# Side-chain swaps in a minibinder against a WxL domain-containing protein

The target is a WxL domain-containing protein from Lactococcus garvieae.

Target sequence: MEMKMNLKKKMSLFGIALACSGTLATAGNVFADSATAQDTPVTAKITVDKLPDTPDLPKPVPGNPDNDNTNNDNSKPVTSDAKVAFAYIPLAMTGSAAFTNNGGAASVPLSVSDAQGGHASSVGHVGVKDQTKEKNSWKLQAAFTTADAELAGSNITLEDGKVQMNDKGNLIALANAEVTAVANPTLTAAPTDILSADNTKSQYGVYDYQFKNAKLNVVDSAKVSAGDHAGTINWTLIDVPQP

Starting binder sequence: GERRHFRFLAFIYSNPEDQERNRALQALAARMAARGATPEQRRRLIELFEAVARGEVGEAFERRLRELEREV

A model of the two together, with the target as the first chain:
Amino acid sequence: MEMKMNLKKKMSLFGIALACSGTLATAGNVFADSATAQDTPVTAKITVDKLPDTPDLPKPVPGNPDNDNTNNDNSKPVTSDAKVAFAYIPLAMTGSAAFTNNGGAASVPLSVSDAQGGHASSVGHVGVKDQTKEKNSWKLQAAFTTADAELAGSNITLEDGKVQMNDKGNLIALANAEVTAVANPTLTAAPTDILSADNTKSQYGVYDYQFKNAKLNVVDSAKVSAGDHAGTINWTLIDVPQP
Amino acid sequence: GERRHFRFLAFIYSNPEDQERNRALQALAARMAARGATPEQRRRLIELFEAVARGEVGEAFERRLRELEREV
């Protein structure tokens, strides 16, 4: 029998169940099919380093163009004590255009900004904090909706989407590709995947989904009246582990 | 030809309470579009979306929402 399986059984039986009382307390995984084996009992405690209970927000990294002071002014922290939770999201996306009565499809550049269009950036970030160091299957999803009939059928596109680790404000490449990203998502009323945790690998840290050059894609610009128009982007985490 | 200037604003939400409030504001927006809201009423709707985004959702928010709902 494989040495790898024996090591896994011992660690799973004694260390992980004790160390993960919040998430594995109900996992009464008994190696029942190996009950005929006679092993010397091994007791070990395996702990996962804890992130601080203080605000779970990653901070912008000075000198990084994607994380400069604009991130602080066009994004908001999301506070939660859950082991997988949002860390930060953009405040808003804003844009403007001048349309003629000729109509037809039009793309409107959007900035990540405050609700008044201030602190605008062509780069946006969504942060997800995972404190588990476990093999997860969570996903980040996004949807775009509008009740404005003049924008019926419109969508929002994002470009150059990627996932990085926010290590004390520095965005660095993932060492193990434990989270994957959709590079060019189209946001519609149906939620679409943005990030996916790879359940063959462990996740730990603040995962930053970076995107660029958001656009509102209008189906028929002749239908769009002058003035203010609104919509909503909903970011959702699904399949997160329970506390 | 003549040019129509518009401003687009997407509000961004991540929690169930704000999503519920957003659904209510979207329903109001749909009624306003169907009934022909004034520019002033559209500005007030945008201000309500902004209030939700900033967590300013107390009694003043609820009063402003009900006032706009009664008008449209």

All structures and binding outcomes here are computed predictions, and none comes from an assay.

## Round 1: I12→Q

I12, on the binder's strand, packs against target P90 through M93, I233 and W235. With glutamine, predicted affinity rises, and this design becomes the incumbent. Q12 keeps most of the packing, hydrogen-bonds to target W235 and pairs with the backbone of target L91. The site probably rewards a long side chain with a polar tip.

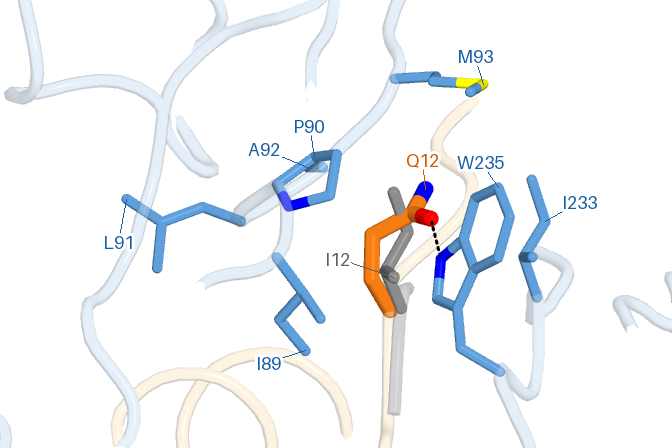
I12→Q amid target P90, L91, I233 and W235, with the old binder laid onto the new pose, the old side chain gray, the new one orange and target residues blue. These views use one predicted model apiece and draw its polar contacts as dashes; some don't hold up in repeat predictions, and the text doesn't count them.

## Round 2: S14→I

Binder loop residue S14 rests against target F86 and I89. Isoleucine is predicted to bind worse, so serine stays. I14 also reaches target V78, but binder Q12 loses its backbone bond to target L91, suggesting that the bulk disturbs the strand.

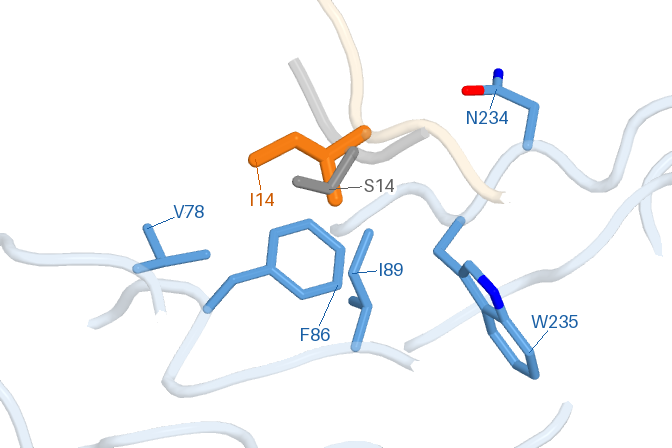
S14→I beside target V78, F86 and I89.

## Round 3: E20→K

E20, in the binder's first helix, has no lasting contact with the target. Reversing its charge leaves predicted affinity about the same, and the incumbent stands. K20 also finds no stable partner, which probably explains the indifference.

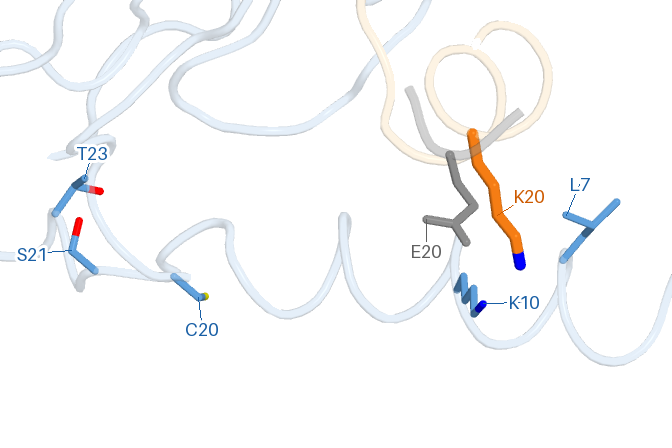
E20→K with target L7, K10, C20, S21 and T23.

## Round 4: S14→A and E50→D

Binder S14 touches target F86 and I89, while E50, in the binder's second helix, touches target A115 and hydrogen-bonds to Q116. Together the swaps are expected to enhance affinity, and both enter the incumbent. The packing survives, though the Q116 bond goes. Binder R7 and Q19 gain bonds to the backbones of target A115 and W235, respectively. Smaller side chains may let the binder settle closer, but neither swap can be credited alone.

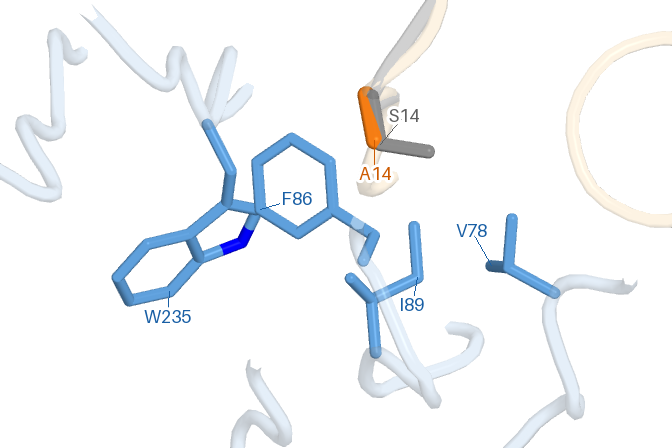
S14→A beside target V78, F86, I89 and W235.

## Round 5: Q26→I

Q26, in the binder's first helix, hydrogen-bonds to target T232 and the backbone of A147. Predicted affinity falls with isoleucine, and the swap is dropped. I26 only grazes target T145, A147 and T232. A hydrocarbon side chain cannot replace the amide's hydrogen bonds, the likely cost.

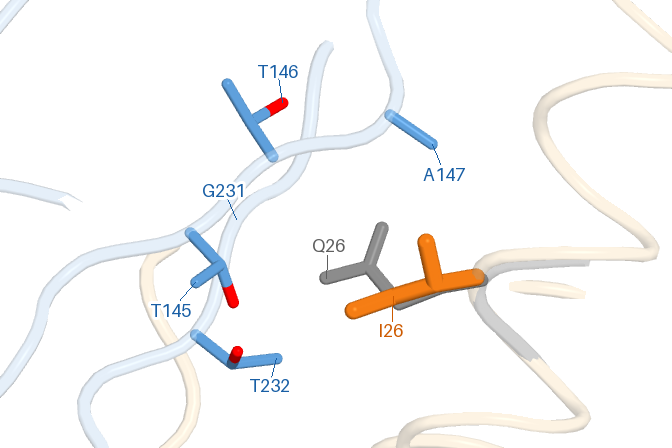
Q26→I near target T145, A147 and T232.

## Round 6: Q26→E

Binder Q26, bridging target A147 and T232, now becomes an acid of similar shape. This is expected to reduce affinity sharply. E26 bonds only to target T145. Glutamate cannot donate hydrogen bonds as glutamine does, and its charge may be costly to shield from water.

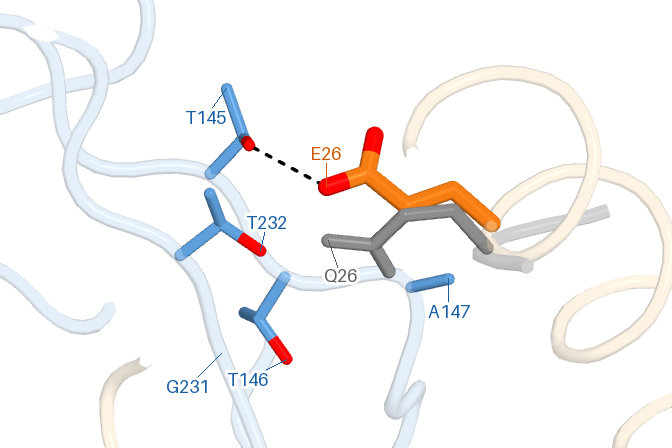
Q26→E near target T145, A147 and T232.

## Round 7: F8→Y

Binder strand residue F8 sits in a largely hydrophobic pocket that includes target L110, F144, L151, I156 and L216. Tyrosine is predicted to bind far worse. The variant cannot be placed reliably, so its contacts are unknown. Plausibly, the pocket has neither room nor a partner for the hydroxyl.

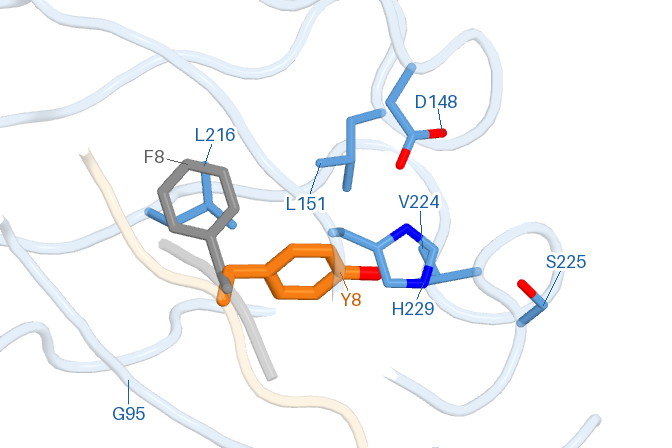
F8→Y, with the variant laid onto the earlier design's pose, near target L151, L216 and H229.

## Round 8: A30→E and R54→H

In the binder's helices, A30 brushes target A147 and R54 leans on target L91. Predicted affinity falls steeply, and neither swap is kept. E30 still only skims A147, while H54 has no stable contact. The lost packing or the shift toward negative charge could be responsible; the swaps' effects cannot be separated.

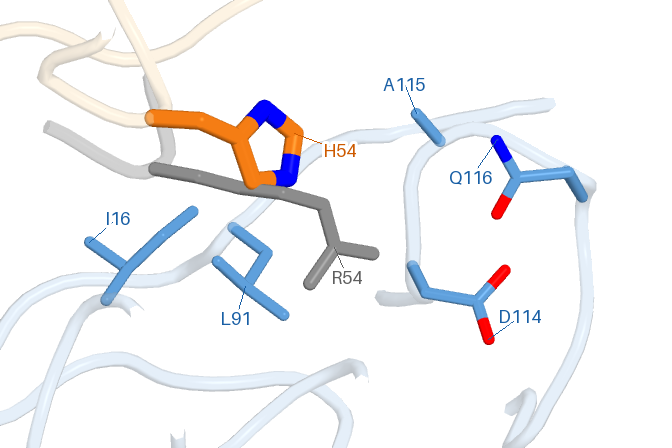
R54→H with target L91, D114, A115 and Q116.

## Round 9: A14→I

The incumbent's A14 lies against target F86 and I89. Isoleucine is expected to reduce affinity greatly. It adds contacts with target V78 and W235, yet binder Q12 again loses its backbone bond to target L91. As in round 2, a bulky branched residue seems to gain packing at the expense of strand pairing.

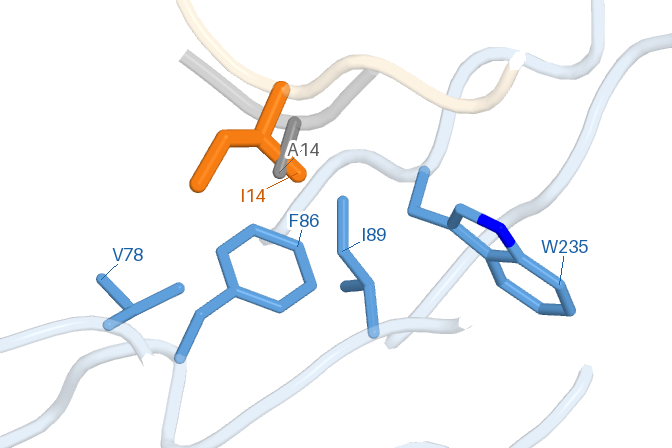
A14→I among target V78, F86, I89 and W235.

## Round 10: F49→T

F49, in the binder's second helix, covers target A230 and T232. The threonine variant is predicted to bind much worse. T49 loses touch with the target, and binder strand residues L9, F11 and Q12 also shed contacts. The ring may therefore brace the strand as well as cover the target.

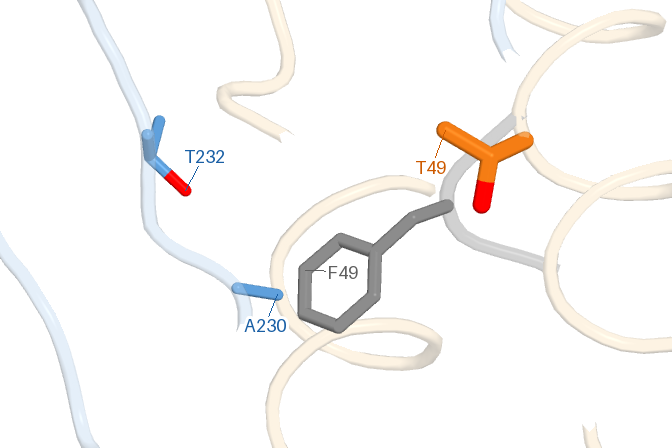
F49→T opposite target A230 and T232.

## Round 11: A10→T

Binder strand residue A10 pairs with target M93 through its backbone. With threonine, predicted affinity falls a long way. T10 keeps the pairing and touches target G231, but binder F8 loses contact with target I156. The larger side chain may crowd the interface and shift F8 in its pocket.

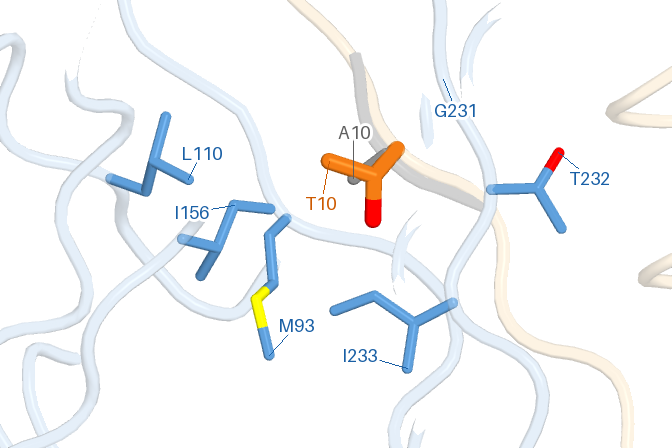
A10→T among target M93, I156, G231 and I233.

## Round 12: Q26→H

An imidazole ring replaces binder Q26's amide, which bonds to target A147 and T232. The variant is predicted to bind worse. H26 retains both bonds, adds another to target T145 and packs more widely, so the contacts do not explain the loss.

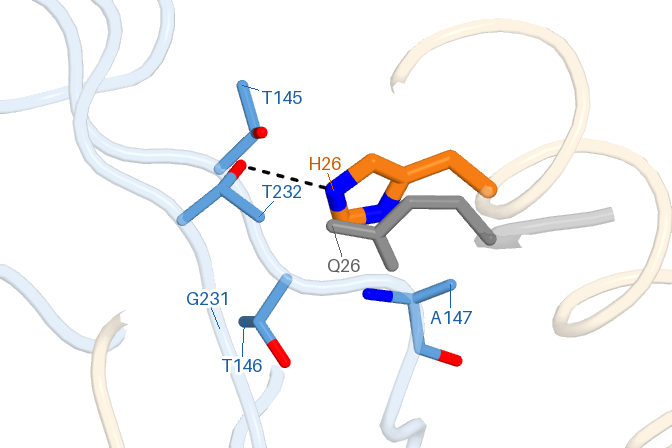
Q26→H near target T145, T146, A147 and T232.

## Round 13: Y13→N

Y13, ending the binder's strand, lies on target T232 and pairs with the backbones of I233 and W235. Asparagine is expected to reduce affinity. The pairing persists, but the packing disappears, as does binder N22's hydrogen bond to T232. The ring probably helps organize this patch.

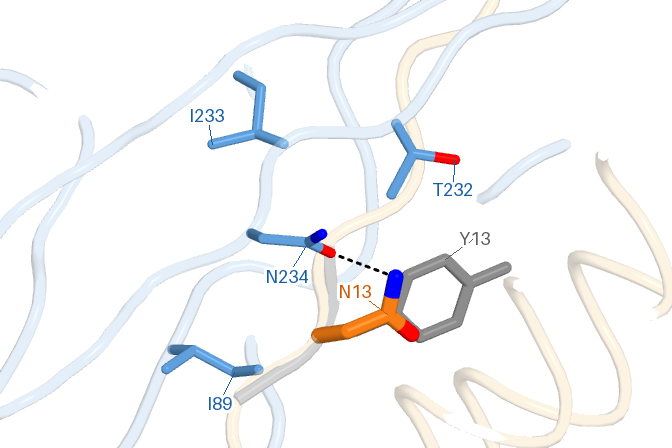
Y13→N beside target T232, I233 and N234.

## Round 14: R7→N

Binder strand residue R7 forms a salt bridge with target D228 and reaches the backbone of target A115. Predicted affinity falls sharply with asparagine. N7 keeps the strand pairing and hydrogen-bonds to target S96 and D228, but these neutral bonds apparently cannot substitute for arginine's charge and reach.

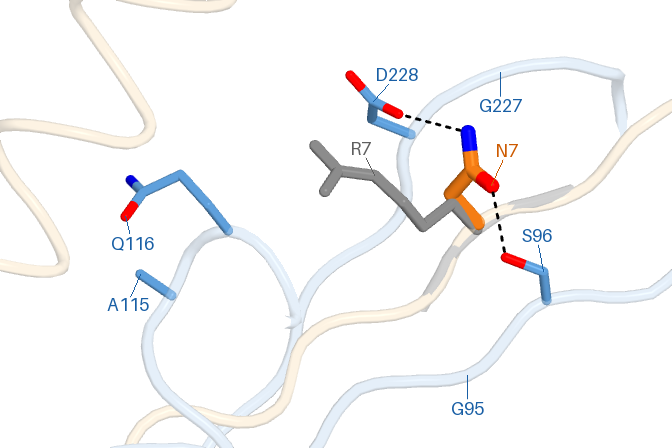
R7→N near target S96, A115 and D228.

## Round 15: Q12→S

Binder Q12 contacts target P90, L91 and I233 and hydrogen-bonds to W235. Serine is predicted to bind worse, leaving the round 4 incumbent in place. S12 keeps the hydrogen bonds and adds one to target P90's backbone, but no longer packs against L91 or I233. Length seems to matter alongside polarity.

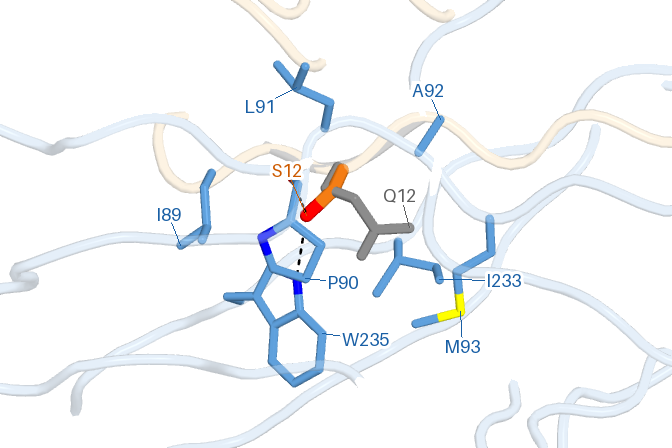
Q12→S amid target P90, L91, I233 and W235.

## Round 16: N15→S

Binder loop residue N15 makes no persistent target contact. Serine is expected to enhance affinity greatly and joins the incumbent. S15 has no stable partner either, so any effect looks indirect. Binder N22 gains a bond to target N234 and binder F8 touches target A230, while binder Q26 and R54 lose packing. A change in loop shape is possible, but the contacts leave the size of the gain unexplained.

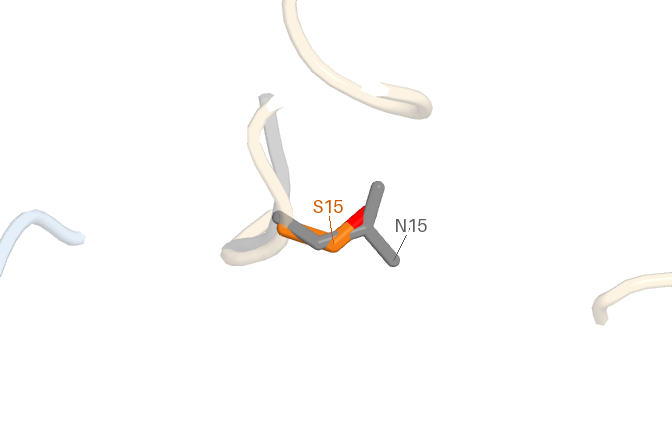
N15→S, with no target residue near enough to be drawn.

## The final design and what the predictions favor

The best design overall comes from round 16. It carries I12→Q, S14→A, N15→S and E50→D, and is predicted to bind far better than the start, with a confidently modelled interface.

Final binder sequence: GERRHFRFLAFQYASPEDQERNRALQALAARMAARGATPEQRRRLIELFDAVARGEVGEAFERRLRELEREV

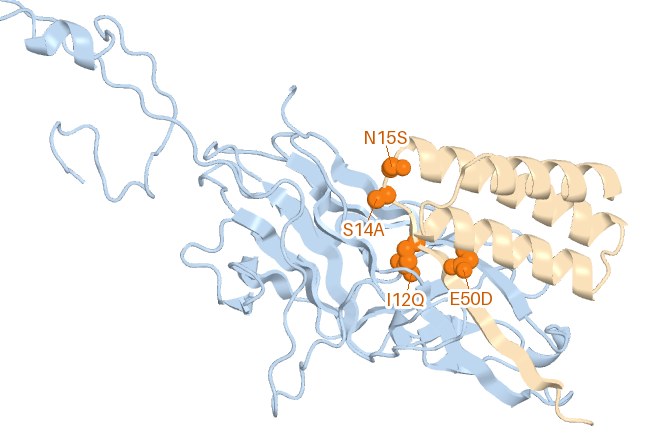
The final complex, with the target pale blue, the binder pale orange and the swapped side chains as orange spheres.

The predictions favor a binder strand, residues 4 to 13, whose backbone pairs with target L91 to F99 on one side and G227 to W235 on the other. Binder F6 and F8 supply hydrophobic rings, though only F8 is probed here. Position 7 wants a long, positive side chain for target D228, position 10 a small one, position 12 a long polar one, and position 13 a ring over target T232.

Beyond the strand, the predictions favor small residues at binder positions 14 and 15, glutamine at 26 and an aromatic ring at 49. They disfavor a hydroxyl on the ring at 8, branched bulk at 10 or 14, an acid at 26, and shortened side chains at 7, 12, 13 or 49.